Changing a nanobody's side chains against an Embleya NUDIX protein

The surface covered in this study belongs to a NUDIX domain-containing protein from Embleya. It combines an alanine-rich stretch of helix, loops containing proline and glycine, and the neighboring strands. The binder is a 112-residue nanobody. Nothing here was measured: all structures and binding effects are computational predictions.

Target sequence: MDIQADGYADGLAKSGADRRTDGGANRGAAGGLTTAAGALFFDGEGRVLLVEPDYKPGLEFPGGIVEPGESPWAGCVREVREELGIALDGPPNLLVAQWVAPVDGHRGGMRWLFDGGVLSPRRLAEIRLQADELRAWHLLTPDQGAAAMPAERAQRLRAALRARGSGRGMYVEAAG

Starting nanobody: EVQLVESGGGLVQAGGSLRLSCVASGITISDAFMAWYRQPPGNERDWVATILGELLNYADSVKGRFTVSRDNAKNTLYLQMNSLEPEDTATYYCWDERNEIWGQGTLVTVSS

Co-folded model of the target and the binder:
């Protein structure tokens, strides 16, 4: 059983794994799981920042596949810089660790979502979107964001909001 | 100027069907992030369905009964509503995320 994009990156990878590959063309990997990491940013009104990939359905968190030798936080920082052109400063503040089971040829694995904090209007104006994989970025209420995501990503968003409100990071598993 | 105009509402008996249309002008809807919402009398506006590329999401209360689609040649978004219930009575709106605009709405009344 395998759930993974990208070849698939589960939404986030352009990791050289390929922006177009999905779980079909995997060689050397032994049915492997992937680790992905992203950040949840807010504006001053509590809207969340989501990106719109051009290679898969639905909105996604800024972030991507964690590369070999890279911690989830380091991967998150790198992908945010690649995708949005902005720096994400530490220390890491984890909101959600989500298990996503593999299905339908997609590799699953752990998805880490860190608190990116509130972006000021100046920081929002500095965003430079990675146009070769992303069509747009959006500021949406959490409900609008969840309505534009597949179920497992919407679960991650909702869990992240609860974690931020409680001050405690959450472990959750995608209903599969 | 960007404009969304809903139509197709009316009075229908429970169990019946209606198809709503949202004709867009000033934008091309083929790749647009759009949604249907509804506002029951005396209540706030509730999300019904979203279309974004190949993503189609529906509120739990309408899954299996409502279908969103678009016709790019007519630049029109549709909401096919089947097995209607009195609780579906509302003014229905289409929404375009990019321009943050709403249509004027079309009233659907489902009689028991």
């Amino acid at each position: 059983m395998d759930i993974q994009a990208d070849g698939y990156a589960d939404g986030l990878a352009k990791s050289g794994a390929d922006r177009r590959t999905d779980g079909g063309a995997n060689r050397g990997a032994a049915g492997g799981l992937t680790t992905a990491a992203g950040a949840l940013f807010f504006d001053g009104e509590g809207r969340v920042l989501l990106v719109e990939p051009d290679y898969k359905p639905g909105l996604e968190f800024p972030g991507g596949i964690v590369e070999p030798g890279e911690s989830p936080w380091a991967g998150c920082v790198r992908e945010v810089r690649e995708e949005l052109g902005i720096a994400l400063d530490g220390p890491p503040n984890l909101l959600v660790a989500q298990w996503v089971a593999p299905v339908d040829g997609h590799r699953g694995g752990m998805r880490w979502l860190f608190d990116g904090g509130v972006l000021s209007p100046r920081r929002l104006a500095e965003i430079r979107l990675q146009a070769d994989e992303l069509r747009a970025w959006h500021l949406l209420t959490p409900d609008q964001g969840a309505a534009a995501m597949p179920a497992e990503r919407a679960q991650r968003l909702r869990a992240a909001l609860r974690a931020r409100g409680s001050g405690r990071g959450m472990y959750v598993e995608a209903a599969g | 100027e960007v404009q969304l105009v809903e139509s197709g509402g009316g009075l229908v008996q429970a169990g019946g069907s209606l198809r709503l249309s949202c004709v867009a002008s000033g934008i091309t809807i083929s790749d647009a992030f759009m949604a249907w919402y509804r506002q029951p009398p005396g209540n706030e506006r509730d999300w019904v369905a979203t279309i974004l590329g190949e993503l189609l999401n529906y509120a739990d209360s309408v899954k299996g009964r409502f279908t969103v689609s678009r016709d790019n040649a007519k630049n029109t978004l549709y909401l096919q509503m089947n097995s209607l219930e009195p609780e579906d009575t509302a003014t229905y709106y289409c929404w375009d995320e990019r321009n943050e605009i709403w249509g004027q709405g079309t009233l659907v009344t489902v009689s028991s």

Residues are numbered sequentially along each chain, not by an antibody scheme. At the start, the binder's Trp47, Thr50 and Trp95 lie against the target's helix, and Asn57 hydrogen-bonds to the target's backbone nearby. The binder's Leu52 and Leu55 cover the loops, while Phe33 and Glu97 reach the strand carrying target Leu140. Each trial changes the baseline, meaning the best design so far, and is compared with it. Changes always refer to binder residues.

1. With T50M, in CDR2, predicted engagement of the target wanes sharply. Met50 touches the target's Ala147 and Ala148 just as threonine did, but its neighbors rearrange. Binder Leu55 gains target Met149, while binder Phe33, Leu52 and Leu55 lose contacts with the target's Gly58–Leu59 segment. The longer side chain probably props the binder away from that loop.

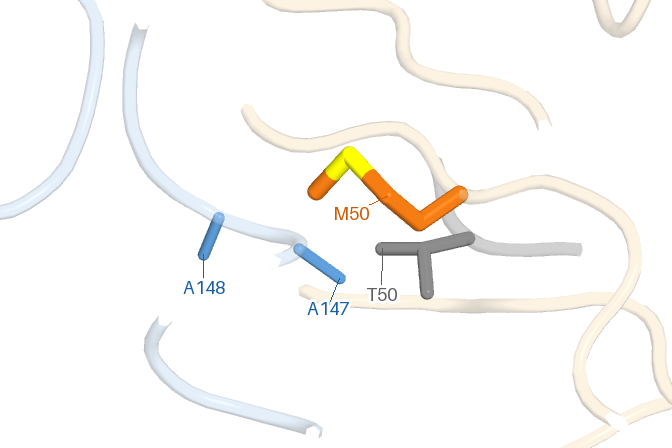
T50M beside target Ala147 and Ala148, with the old side chain gray, the new one orange and target residues blue, as in every close-up. These views use one predicted model apiece and draw its polar contacts as dashes; a bond that most other predictions lack is treated as absent in the text.

2. The predicted affinity of the T50D and L52H variant comes out far behind the baseline. No reliable bound arrangement emerges, so the new contacts are unknown. Thr50 lay against the target's alanines, and Leu52 against its Gly58 and Leu59. Burying a charge or a polar ring on such nonpolar surfaces is usually costly, and either could be responsible.

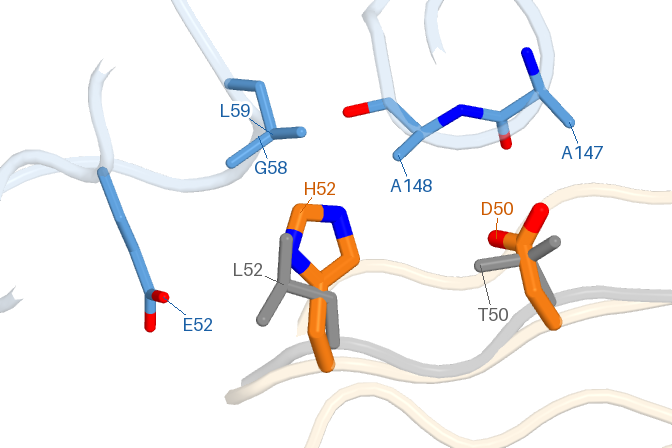
L52H and T50D laid onto the earlier pose, near target Gly58, Leu59, Ala147 and Ala148.

3. Modelling places L55V far below the baseline, with no dependable placement on the target. Leu55, in CDR2, spanned the target's Gly58, Ala148 and Pro150. Valine is also hydrophobic, but it is shorter and branches next to the backbone, so it may be unable to bridge the two sides of this patch.

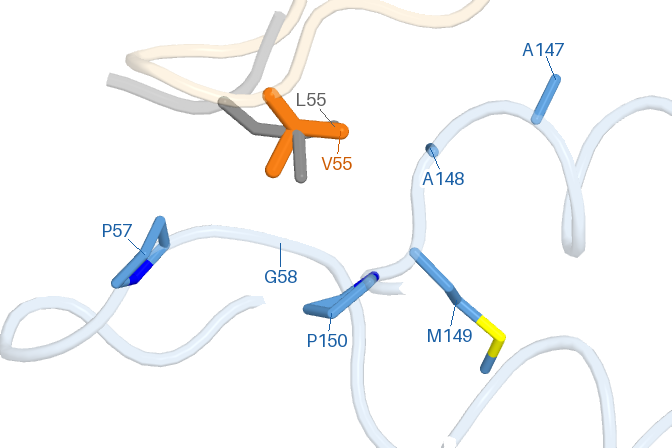
L55V with target Gly58, Ala148 and Pro150.

4. Carrying F33A and E97A, the binder is expected to attach much less firmly, and its position becomes uncertain. Phe33, in CDR1, covered the target's Leu59, Leu140 and Ala148. Glu97, in CDR3, hydrogen-bonded to target His138 and touched Leu140. Alanine strips away most of both side chains, and the trial cannot separate their effects.

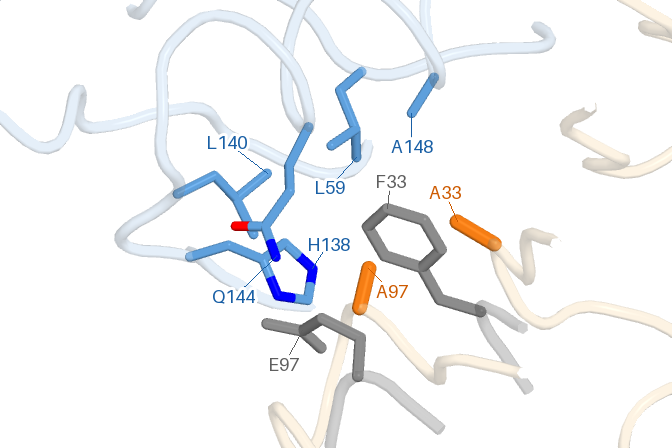
F33A and E97A with target Leu59, His138, Leu140 and Ala148.

5. For F33V, L52W and E54W together, the predicted verdict is strongly destabilizing for binding. The model finds no convincing complex. Valine removes the ring at 33, while tryptophans replace a leucine already against the target's loop and a glutamate that only grazed target Pro57. A gap, crowding or both could follow.

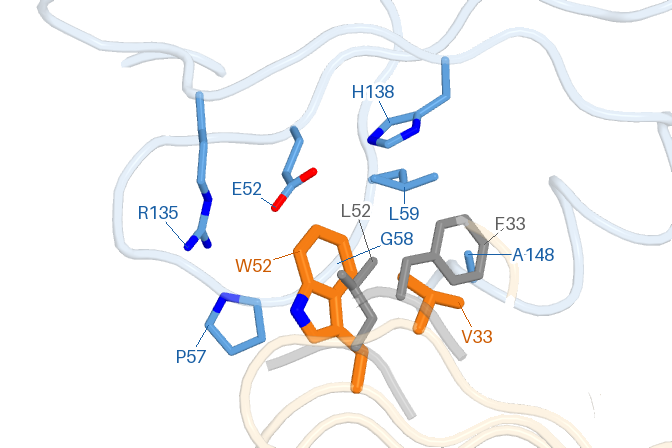
L52W and F33V with target Gly58, Leu59 and Ala148.

6. In comparison to the baseline, the binder carrying G53R shows a predicted gain in affinity. Gly53, in CDR2, made no lasting contact. Arginine forms a salt bridge with target Glu52, hydrogen-bonds to the backbone of target Pro53 and lies against target Arg135. These new interactions apparently outweigh the repulsion between the arginines. Elsewhere, binder Leu55 gains target Met149, and binder Asn57 loses its packing against Ala147 but keeps its hydrogen bonds. G53R joins the baseline.

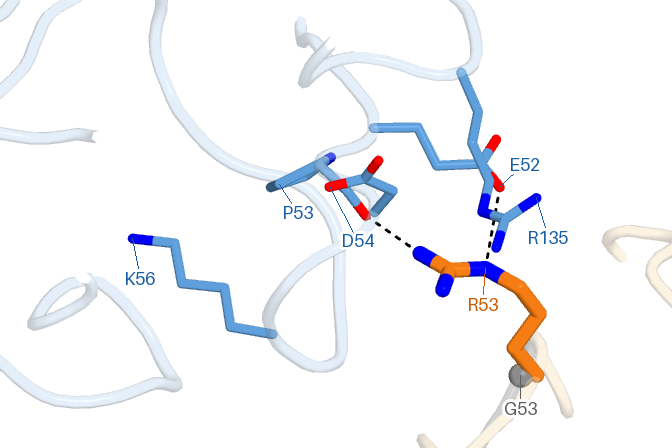
G53R with target Glu52, Pro53 and Arg135.

7. With F33A and R53W, modelled engagement drops steeply, and no trustworthy pose remains. Alanine gives up the ring that covered target Leu140 and Ala148, and tryptophan cannot form a salt bridge with target Glu52. Either loss could account for the result.

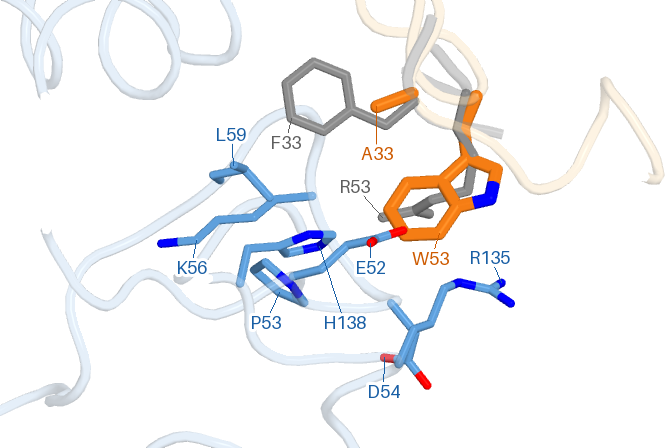
R53W and F33A laid onto the earlier pose, near target Glu52, Pro53, Leu59 and Arg135.

8. The computed affinity of the T50N and L55I variant falls well behind the baseline, and its placement is unresolved. In the baseline, Thr50 both touches the target's alanines and hydrogen-bonds to the Ala147 backbone. Asparagine can also donate a hydrogen bond, but it is larger and more polar. Isoleucine shares valine's early branch, which may suit the patch around target Pro150 poorly.

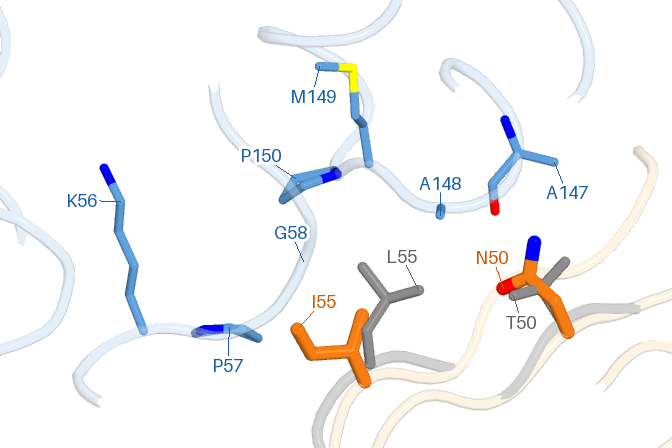
L55I and T50N laid onto the earlier pose, near target Gly58, Ala147, Ala148 and Pro150.

9. The prediction puts L55V, R98S and E100Q far below the baseline, without a reliable complex. In CDR3, Arg98 had no stable contact and Glu100 only brushed target Arg47. Leu55, by contrast, touched target Pro57, Gly58 and the Ala148–Pro150 stretch. Valine is the likeliest cause, since it produced a large loss alone in trial 3.

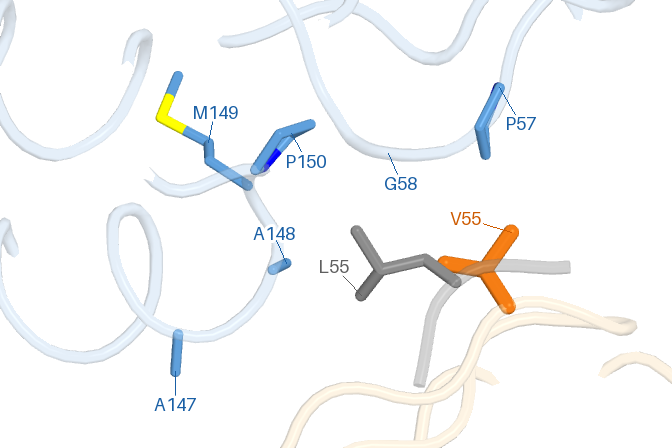
L55V with target Pro57, Gly58, Ala148, Met149 and Pro150.

10. Carrying F33S, E54G and L55R, the binder is predicted to hold on far more weakly, with no settled orientation. Serine replaces the ring over target Leu140, glycine removes a side chain touching target Pro57, and arginine brings charge to a nonpolar patch. Their separate costs are unknown.

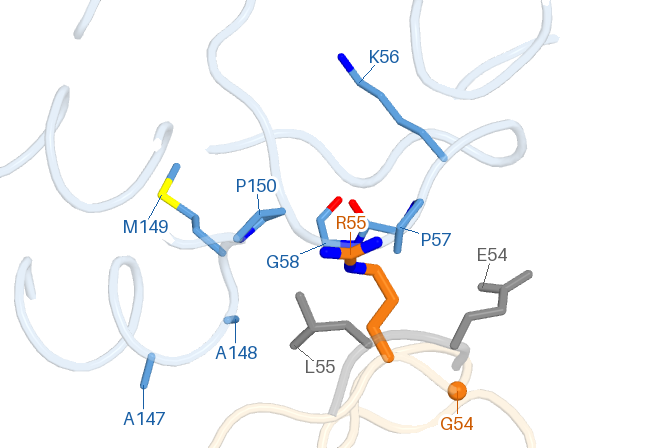
L55R and E54G laid onto the earlier pose, near target Pro57, Gly58 and Pro150.

11. R53H with L55K is computed to destabilize binding. The binder adopts a different pose, in which His53 touches target Gln144 and Lys55 hydrogen-bonds to the backbone of target Leu139. These contacts apparently do not repay the loss of the old salt bridge and hydrophobic packing.

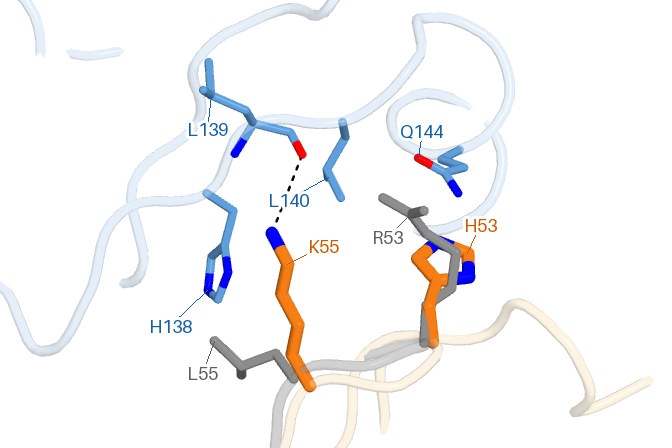
L55K and R53H near target Leu139 and Gln144, with the old binder laid onto the new pose.

12. Relative to the baseline, D31N shows a predicted loss of affinity. Asp31, in CDR1, had no persistent contact, and asparagine only skims target Arg135. Removing a negative charge near that arginine might matter, but the contacts do not explain the loss.

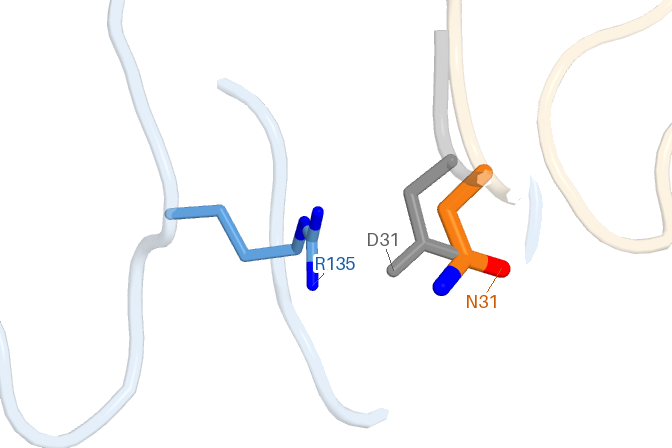
D31N beside target Arg135.

13. With L52F, R53Q and N57A, expected engagement weakens greatly, and the binder cannot be placed with confidence. Phenylalanine adds bulk against target Gly58 and Leu59. Glutamine lacks the charge to pair with target Glu52, and alanine cannot supply Asn57's hydrogen bonds to the backbone of target Ala147 and Met149. Any of these could contribute.

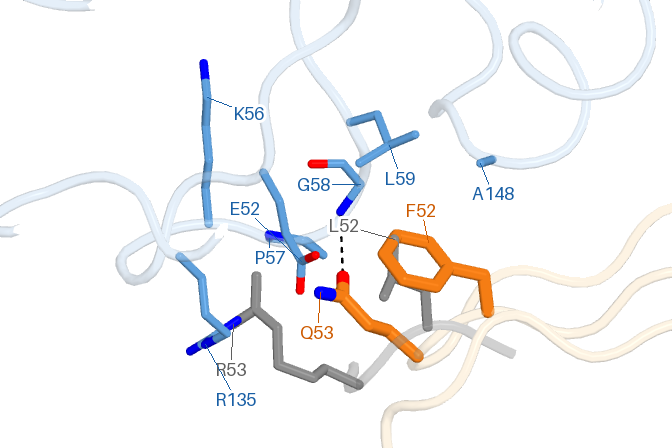
R53Q and L52F with target Glu52, Gly58, Leu59 and Arg135.

14. The modelled affinity of the T50R and L55V variant trails the baseline by a wide margin, with no credible pose. Arginine is long and charged where threonine sat close to the target's helix. However, L55V alone already gave a large loss, so this trial says little about arginine itself.

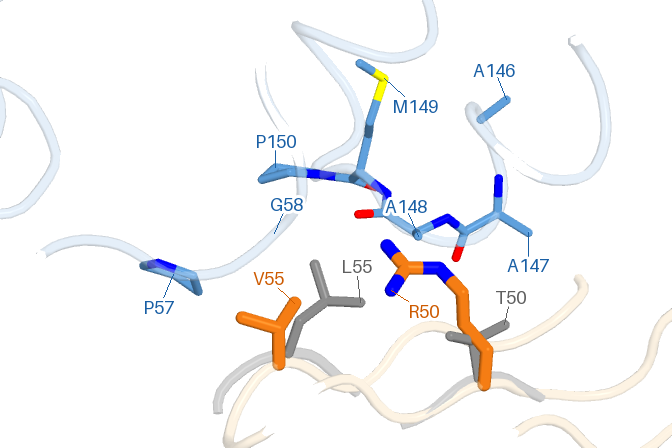
L55V and T50R laid onto the earlier pose, near target Ala147, Ala148 and Pro150.

15. The calculation ranks L55F with E100D above the baseline. Phe55 touches the same target residues as leucine: Pro57, Gly58, Ala148, Met149 and Pro150. Asp100 loses glutamate's faint contact with target Arg47, and binder Asn57 loses its hydrogen bond to Met149. A broad ring may cover the proline-flanked patch more fully, although neither change is tested alone. Both join the baseline.

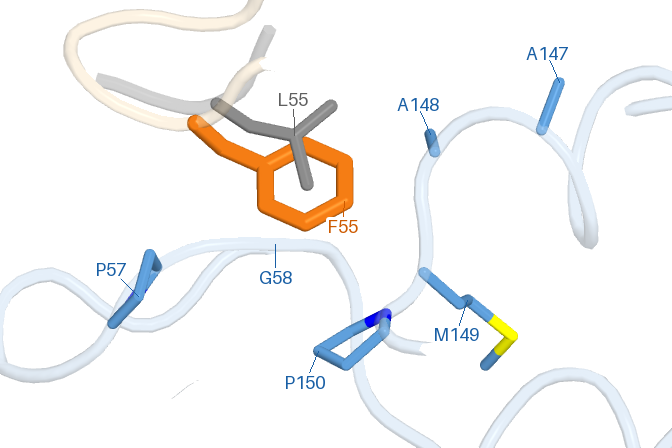
L55F with target Pro57, Gly58, Ala148, Met149 and Pro150.

16. Carrying D31N, the updated binder is predicted to attach about as firmly as the baseline. This time aspartate grazes target Arg135, and asparagine makes no lasting contact. Set beside trial 12, this suggests that the change's effect depends on the rest of the binder. The baseline keeps Asp31.

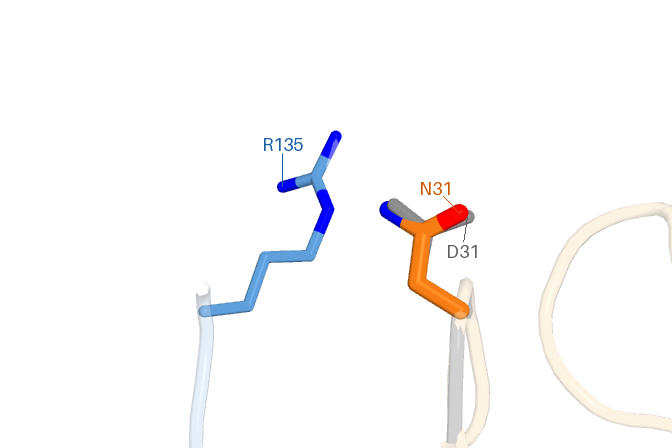
D31N near target Arg135.

17. For D31N, L52V and E97A together, the computed verdict is stabilizing for binding. The pose shifts, and Asn31 now hydrogen-bonds to target Arg135. Val52 keeps leucine's contact with target Glu52 but trades Gly58 and Leu59 for Ala148. Ala97 gives up glutamate's contacts with target His138 and Leu140. Meanwhile, binder Phe33 reaches His138, and binder Arg98 forms a salt bridge with target Glu52. The smaller side chains may let the binder settle differently, but no single change can take the credit. All three are kept.

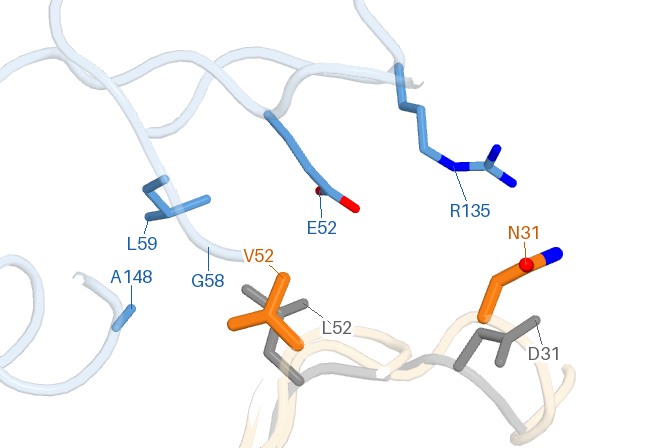
L52V and D31N with target Glu52, Gly58, Leu59, Arg135 and Ala148.

The best design overall carries D31N, L52V, G53R, L55F, E97A and E100D. Its predicted binding is far better than that of the start, and its interface is modelled with confidence.

Final nanobody: EVQLVESGGGLVQAGGSLRLSCVASGITISNAFMAWYRQPPGNERDWVATIVREFLNYADSVKGRFTVSRDNAKNTLYLQMNSLEPEDTATYYCWDARNDIWGQGTLVTVSS

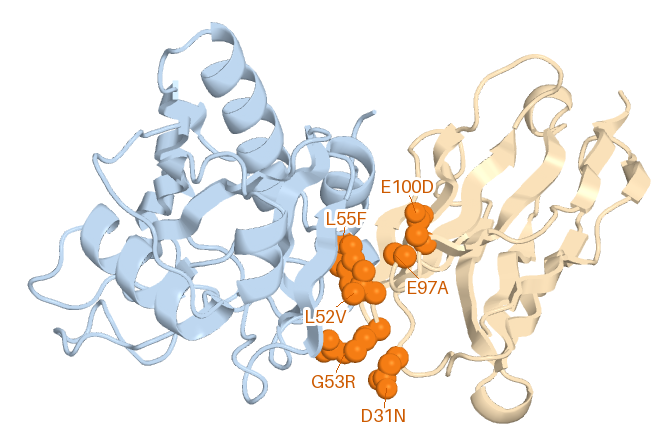
The final complex, with the target pale blue, the binder pale orange and the side chains that differ from the start as orange spheres.

Against this target, the predictions favor nonpolar coverage with positive charge directed at target Glu52. Arginine at binder position 53 is the one gain shown in isolation, and binder Arg98 reaches the same glutamate in the final pose. Position 55 appears to need a hydrophobic side chain spanning target Pro57 and Pro150, with phenylalanine in the best design. Position 50 suits a compact threonine against the helix alanines. Phe33 covers target Leu59, His138 and Leu140, and every variant lacking it fares much worse, though always alongside other changes.

Binder Trp47, Asn57 and Trp95 complete the contact with the helix, but none is varied alone. Asn31, Val52 and Ala97 are favored only as a set. The predictions argue most directly against valine at 55 and methionine at 50. Less certainly, since the evidence comes from combined changes, they discourage charge at either position, large rings at 52 and giving up Arg53.